Q: A lone phenylalanine stands beside methionine-rich loops on our target, a BsuPI domain-containing intracellular proteinase inhibitor protein from Tumebacillus.

The target sequence is: MKKAMTVLLSCAMLFAFTGCGAKDATTGQSDQPAASQNEVPGLFHKAESNGIEIVLKASKIKQKPNEELTVQAQIRNTTDKTLFVQTTNGCDPGVRISIPTTSGQFVPVQDGEPQMCTEVMGVKELKPNQTIMNTVKLQPQDIKPGTYDIVATVNLTSMDHGMMNTEPPKVIETKAQITIVE

The 92-residue starting minibinder is: MELVIADDDAFVEYIGEYREGGRKVYEYRLKVDGEYYSLYVKVLEDDDGEERYLVAIFRNRQLYFLKPADSEEEVVEVVKEAIRFLRELLRQ

Co-folded model of the target and the binder:
Amino acid sequence: MKKAMTVLLSCAMLFAFTGCGAKDATTGQSDQPAASQNEVPGLFHKAESNGIEIVLKASKIKQKPNEELTVQAQIRNTTDKTLFVQTTNGCDPGVRISIPTTSGQFVPVQDGEPQMCTEVMGVKELKPNQTIMNTVKLQPQDIKPGTYDIVATVNLTSMDHGMMNTEPPKVIETKAQITIVE
Amino acid sequence: MELVIADDDAFVEYIGEYREGGRKVYEYRLKVDGEYYSLYVKVLEDDDGEERYLVAIFRNRQLYFLKPADSEEEVVEVVKEAIRFLRELLRQ
Repeated sequence: MKKAMTVLLSCAMLFAFTGCGAKDATTGQSDQPAASQNEVPGLFHKAESNGIEIVLKASKIKQKPNEELTVQAQIRNTTDKTLFVQTTNGCDPGVRISIPTTSGQFVPVQDGEPQMCTEVMGVKELKPNQTIMNTVKLQPQDIKPGTYDIVATVNLTSMDHGMMNTEPPKVIETKAQITIVE
Repeated sequence: MELVIADDDAFVEYIGEYREGGRKVYEYRLKVDGEYYSLYVKVLEDDDGEERYLVAIFRNRQLYFLKPADSEEEVVEVVKEAIRFLRELLRQ
């Protein structure tokens, strides 16, 4: 049995959720129809950079240290041209979610059988208005009260003349904070 | 997929195939003028259900070449183009 894209990792591929420390591109809220959303006890953050709109959601903006946290990052190509995003392994859908910590960790929760991720680098097309979504369920382990950044990361590859590219990808990050309380 | 490249200083070695998100990926090791690269051919599907291909070349987790192809025959031509590109890059 296979549970592709359930964002559950059973191997050492948790590195796709960590290692982010870069600056965000945009952190503000612009246009929120928050008054009409009755299910928003959680985090909502939207940013746009380099033709990529990133929507970052979390199940709770504030929670206890041992509660599960569901995080979703969705990217959308807002341009009229096909974009290409680099992936870091076989389980990377094109946007990665991490929560950097100095102690403890947020560990992915598996639903059902473990999924093996290849270590193969890749590239995905993102056509105009197409979206890619990553949803992860995380169990805090030894997480102390405090504020934590949820970081969504996209590696955007440029395509030019003949679609040949020697430049490093542009790393697009956005982040939003949650609070862990006793 | 079989990639036959007639070139004295470049060769392609098939490593294997696997599936990634339900899409087949062919993996090769590519040697160009003494340097080794990872060559991937990813099978895509267009809006009409016809297969397309994405040819990508990495080294040390850095992307060096990326180009789509519309057929298996075109993949071979794209790989030949990539070899010429990598040679030019190495001369710099």

How do the two meet?

A: All structures and binding effects here come from computation, not measurement. Binder strands cover the target's Phe84 and its stretch from Val120 to Glu125, while a binder helix reaches target Met164. Each round makes substitutions in the template, the best binder so far, and is compared with it.

Q: Binder Leu54, on strand 4, rests against target Phe84 and Val123. Is L54R expected to increase affinity?

A: No, a decrease is expected, and the starting design remains the template. The variant has no reliable placement on the target. A charged arginine probably suits this hydrophobic patch poorly.

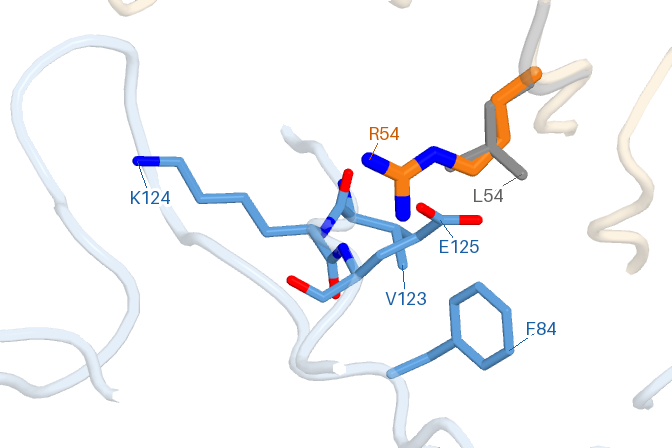
L54R overlaid on the template's pose near target Phe84 and Val123, with the old side chain gray, the new one orange and target residues blue. Throughout, dashed lines are the polar contacts of just the one model drawn; a bond that most other predictions lack is treated as absent in the text.

Q: Binder Lys42, on strand 3, grazes target Val123 and Lys124, while Pro68, on strand 5, has no lasting contact. If we make K42Q and P68Y, do we lose predicted affinity?

A: No, we gain it, and both enter the template. Gln42 hydrogen-bonds to the backbone of target Val123. Tyr68 lies against target Phe84 and Glu125, hydrogen-bonding to the latter, though binder Arg52 loses its salt bridge there. Either substitution could account for the gain.

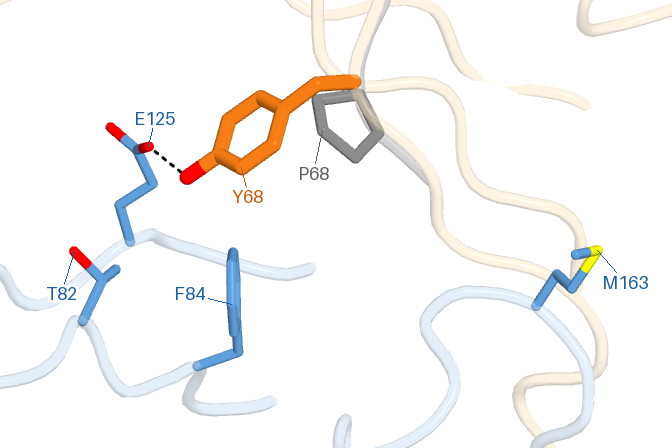
P68Y beside target Phe84 and Glu125.

Q: On binder strand 5, Leu63 contacts target Val123, Thr157 and Met159, Tyr64 meets Thr166, and Phe65 brushes Met163. Binder Leu66 covers target Phe84, Val123 and Met159, with a backbone hydrogen bond to Gly162. In what direction would L63Y, Y64Q, F65I and L66I move predicted binding?

A: Sharply downward, and no dependable complex emerges. Reshaping this much of the strand probably spoils its fit, but no single substitution can be blamed.

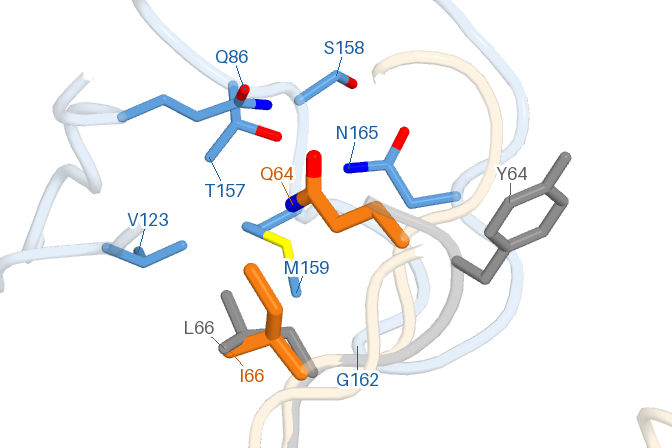
L66I and Y64Q overlaid on the template's pose near target Val123, Met159 and Asn165.

Q: Binder Leu54 now leans on target Phe84, and Tyr64 on target Thr166. What verdict would you give L54Y with Y64H?

A: Very unfavourable; predicted binding goes far down, and the binder's position becomes uncertain. Tyrosine, like arginine, may be too large or polar for position 54, though His64 could also be responsible.

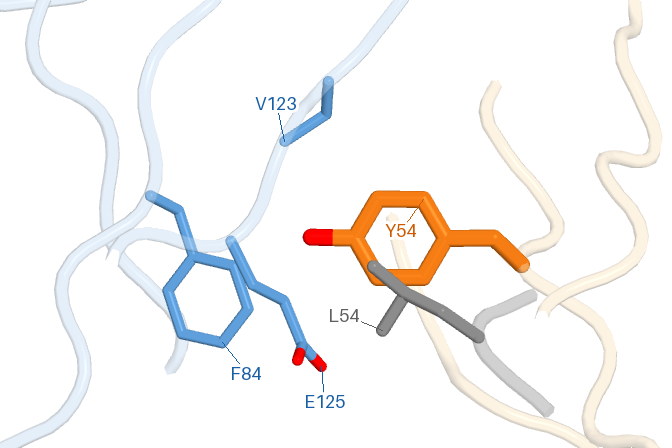
L54Y beside target Phe84, Val123 and Glu125.

Q: Binder Gln62 hydrogen-bonds to the backbone of target Thr166, which Tyr64 also touches. In the model, do Q62F and Y64F tighten or loosen the complex?

A: They loosen it greatly, leaving no trustworthy arrangement. Phenylalanine cannot make glutamine's side-chain hydrogen bond and lacks tyrosine's hydroxyl; either loss might matter.

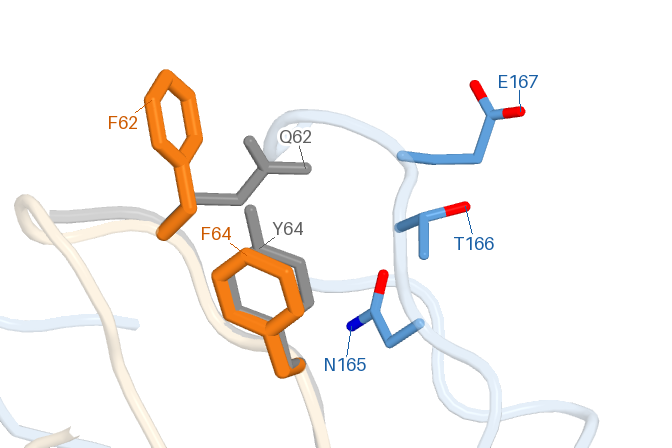
Q62F and Y64F overlaid on the template's pose near target Asn165, Thr166 and Glu167.

Q: Binder Phe58, on strand 4, lies over target Met121, Gly122 and Val123, and Lys67 skims target Gly162. Are F58R and K67R expected to increase affinity?

A: No, a large decrease is expected, with no convincing docked structure. K67R is conservative, so the likelier cause is replacing a flat, nonpolar ring with a charge.

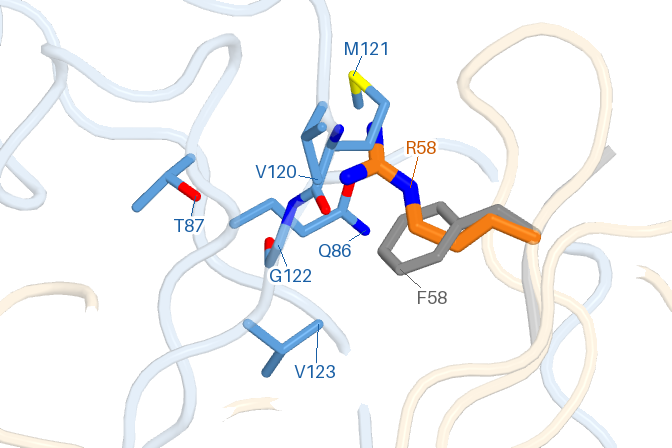
F58R overlaid on the template's pose near target Met121, Gly122 and Val123.

Q: Binder Glu20 lightly touches target Thr87, Asn89, Gly90 and Lys124. Binder Glu45 grazes target Lys127, Phe65 grazes target Met163, and the helix's Glu81 has no regular partner. If we make E20H, E45Y, F65Q and E81I, do we lose predicted affinity?

A: Yes, it falls steeply, and the model cannot place the binder securely. Such faint original contacts do not explain the drop.

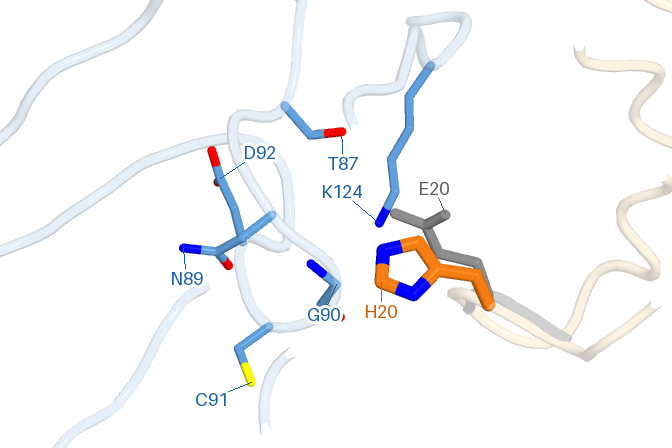
E20H overlaid on the template's pose near target Thr87, Asn89, Gly90 and Lys124.

Q: Binder Tyr18, on strand 1, just reaches target Val120, while Gly21, in a loop, makes no stable contact. Which way would Y18H and G21D move predicted binding?

A: Upward, and both are carried forward. His18 has no consistent contact, but Asp21 forms a salt bridge with target Lys124, a plausible though unisolated source of the gain. Binder Phe65 also settles against target Met164, while Leu66 loses its backbone bond to target Gly162.

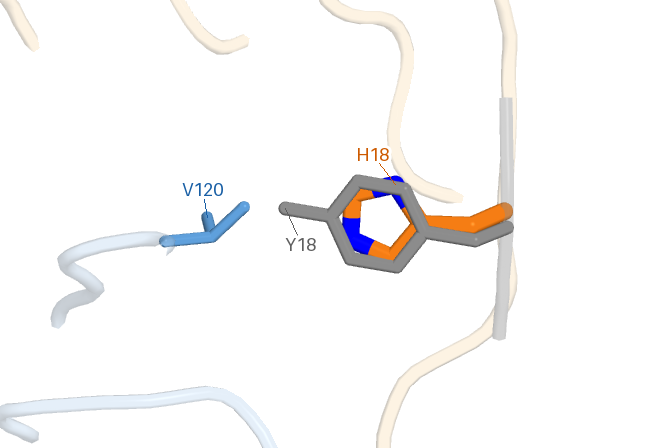
Y18H beside target Val120.

Q: Phe85, on the binder's helix, rests on target Met164. What is the verdict on F85K?

A: Favourable; predicted binding goes up, and Lys85 joins the template. It still contacts target Met164 and adds a hydrogen bond to the backbone of target Gly162, with which binder Leu66 bonds again. Lysine's hydrocarbon stem probably stands in for the ring while its amine supplies a donor.

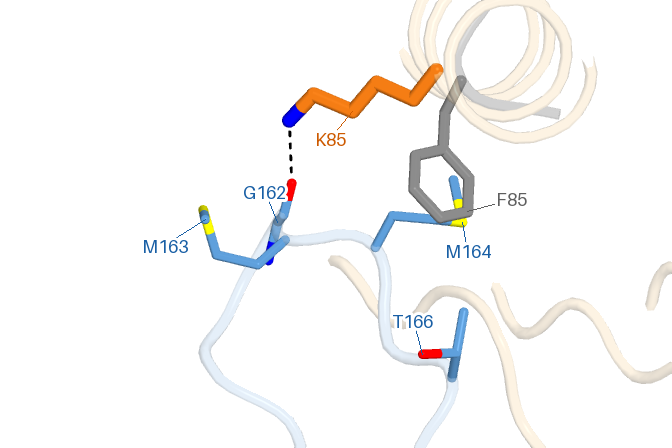
F85K beside target Gly162 and Met164.

Q: Binder Tyr64 now lies on target Met164 and pairs backbones with Asn165. Binder Tyr68 contacts target Phe84 and hydrogen-bonds to Glu125 and, through its backbone, His161. Do Y64R and Y68R tighten or loosen the modelled complex?

A: They loosen it considerably. Those backbone bonds survive, and Arg68 forms a salt bridge with target Glu125, but packing against target Phe84 and Met164 disappears at these positions. Binder Gln62 also loses its bond to target Thr166. The charge pair apparently cannot compensate.

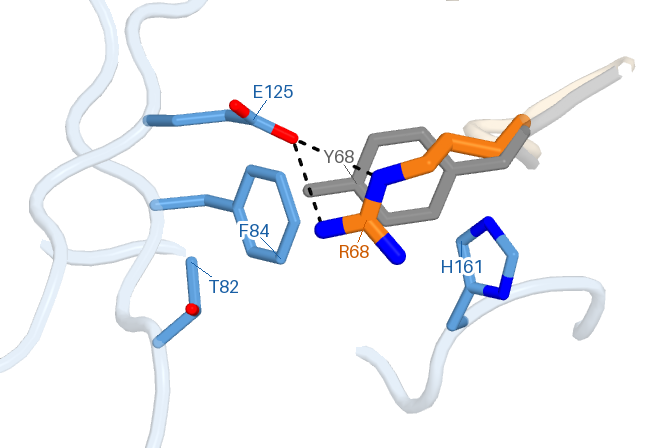
Y68R beside target Phe84, Glu125 and His161.

Q: Binder Leu63 nestles among target Gln86, Val123, Thr157 and Met159. Is L63P expected to increase affinity?

A: No, a decrease is expected. Pro63 contacts target Pro169 instead, and neighbouring binder residues find new partners. Proline probably cannot fill leucine's space, and it lacks the backbone NH used in strand pairing.

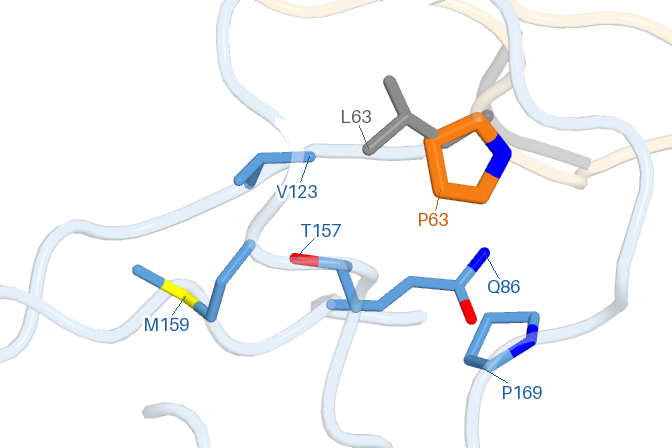
L63P with target Gln86, Val123, Thr157, Met159 and Pro169.

Q: Binder Leu66 spans target Phe84, Val123 and Met159, and the helix's Leu89 touches target Thr166. If we make L66A and L89E, do we lose predicted affinity?

A: Yes, a great deal. Ala66 keeps target Met159 and the backbone bond to Gly162 but no longer reaches Phe84 or Val123. Binder Glu89 shifts to target Met164. An underfilled hydrophobic patch is a likely cause, though the new charge may contribute.

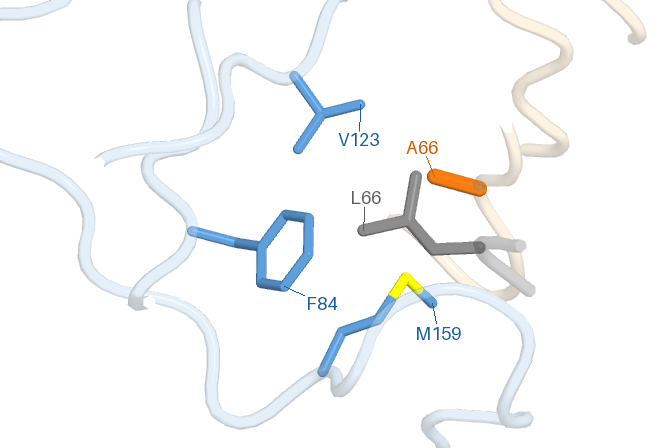
L66A beside target Phe84, Val123 and Met159.

Q: Binder Glu20 now brushes target Gly122, while Val4, Arg52 and Ala56 have no persistent contacts. Where would V4K, E20V, R52K and A56P move predicted binding?

A: Upward, so all four enter the template. Val20 sits against target Gly90 and Val120. Binder Lys52 grazes target Glu125, Pro56 grazes target Val123, and Lys4 stays clear. Binder Tyr40 gains target Met121, and Leu54 trades target Phe84 for Val123. The small nonpolar valine may help most, but its effect is not isolated.

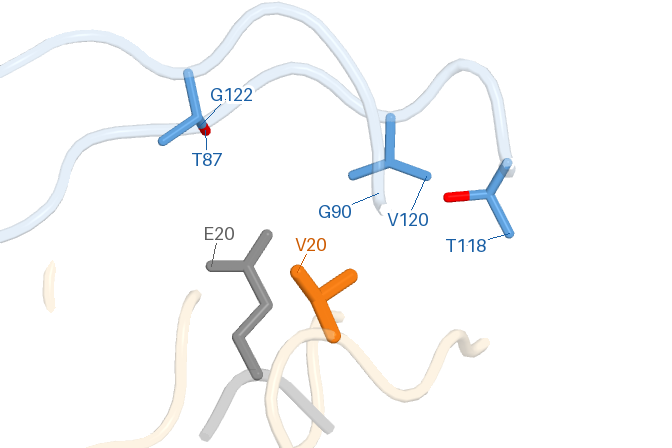
E20V beside target Gly90, Val120 and Gly122.

Q: Binder Gln42 bonds to the backbone of target Val123. Binder Tyr64 and Phe65 both touch target Met164, Phe65 also meets target Gly162, and Leu66 covers its usual patch. What verdict would you give Q42S, Y64K, F65M and L66I?

A: Strongly unfavourable; predicted binding drops a long way. Ser42 loses the hydrogen bond, probably being too short. Lys64 keeps its backbone pairing but leaves target Met164, Met65 loses target Gly162, and Ile66 loses target Phe84. These losses may add up.

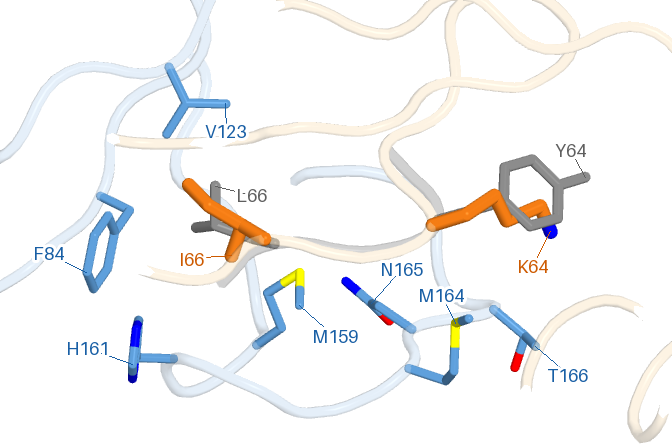
L66I and Y64K near target Phe84, Val123, Met159 and Met164.

Q: Binder Tyr40 lies on target Val120 and Met121, Leu44 and Lys52 skim target Glu125, and Leu66 contacts target Phe84, Val123 and Met159. Do Y40F, L44Y, K52M and L66Q tighten or loosen the modelled complex?

A: They loosen it severely, and no binding position is well supported. Polar glutamine against that hydrophobic patch is the main suspect, though the other substitutions cannot be cleared.

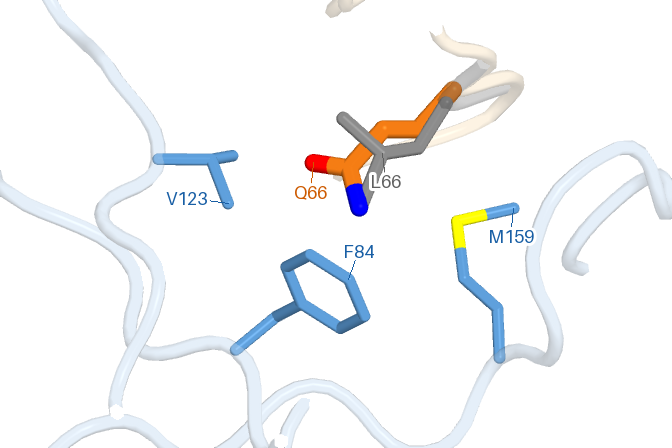
L66Q overlaid on the template's pose near target Phe84, Val123 and Met159.

Q: Binder Gln42 hydrogen-bonds to target Val123's backbone, and the helix's Leu86 touches target Met164. Are Q42M and L86F expected to increase affinity?

A: No, a decrease is expected. Phe86 retains target Met164, but Met42 merely grazes target Val123. Binder Leu63 and Lys85 also lose hydrogen bonds to target Asn165 and Gly162, respectively. As with serine, losing glutamine's amide probably costs something, and the bulkier Phe86 may disturb its neighbours.

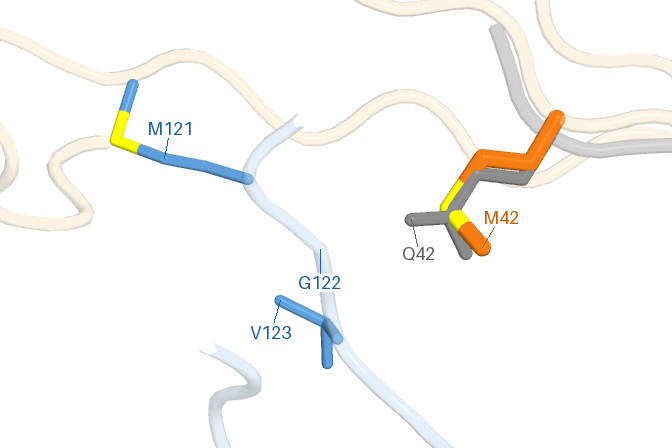
Q42M beside target Met121, Gly122 and Val123.

Q: Which design is best overall?

A: The template carrying V4K, Y18H, E20V, G21D, K42Q, R52K, A56P, P68Y and F85K. It is predicted to bind far better than the start, with a confidently modelled interface.

Its sequence is: MELKIADDDAFVEYIGEHRVDGRKVYEYRLKVDGEYYSLYVQVLEDDDGEEKYLVPIFRNRQLYFLKYADSEEEVVEVVKEAIRKLRELLRQ

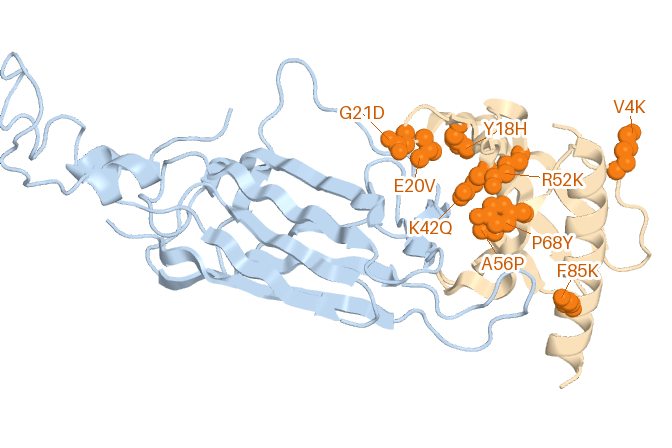
The whole final complex, with the target pale blue, the binder pale orange and side chains that differ from the start as orange spheres.

Q: What does this target want from a binder?

A: The predictions favour a nonpolar centre: binder leucines 54, 63 and 66 around target Val123, with Leu66 also reaching target Phe84 and Met159, and binder Phe58 over target Met121 and Gly122. They favour aromatic binder residues alongside, with Tyr68 on target Phe84 and Glu125, and Tyr64 and Phe65 on target Met164, while strand 5 hydrogen-bonds to target Asn165.

Around this centre, they favour side chains that reach specific partners: binder Gln42 and Lys85 for the backbones of target Val123 and Gly162, Asp21 for target Lys124, and a small nonpolar Val20 near target Val120. Of these, only Lys85 is tested alone.

They disfavour arginine at binder position 54 and proline at 63. With less certainty, since the substitutions come in groups, they also disfavour a charge at 58, losing the amide at 42, and replacing Tyr64, Phe65, Leu66 or Tyr68, even when a new salt bridge results.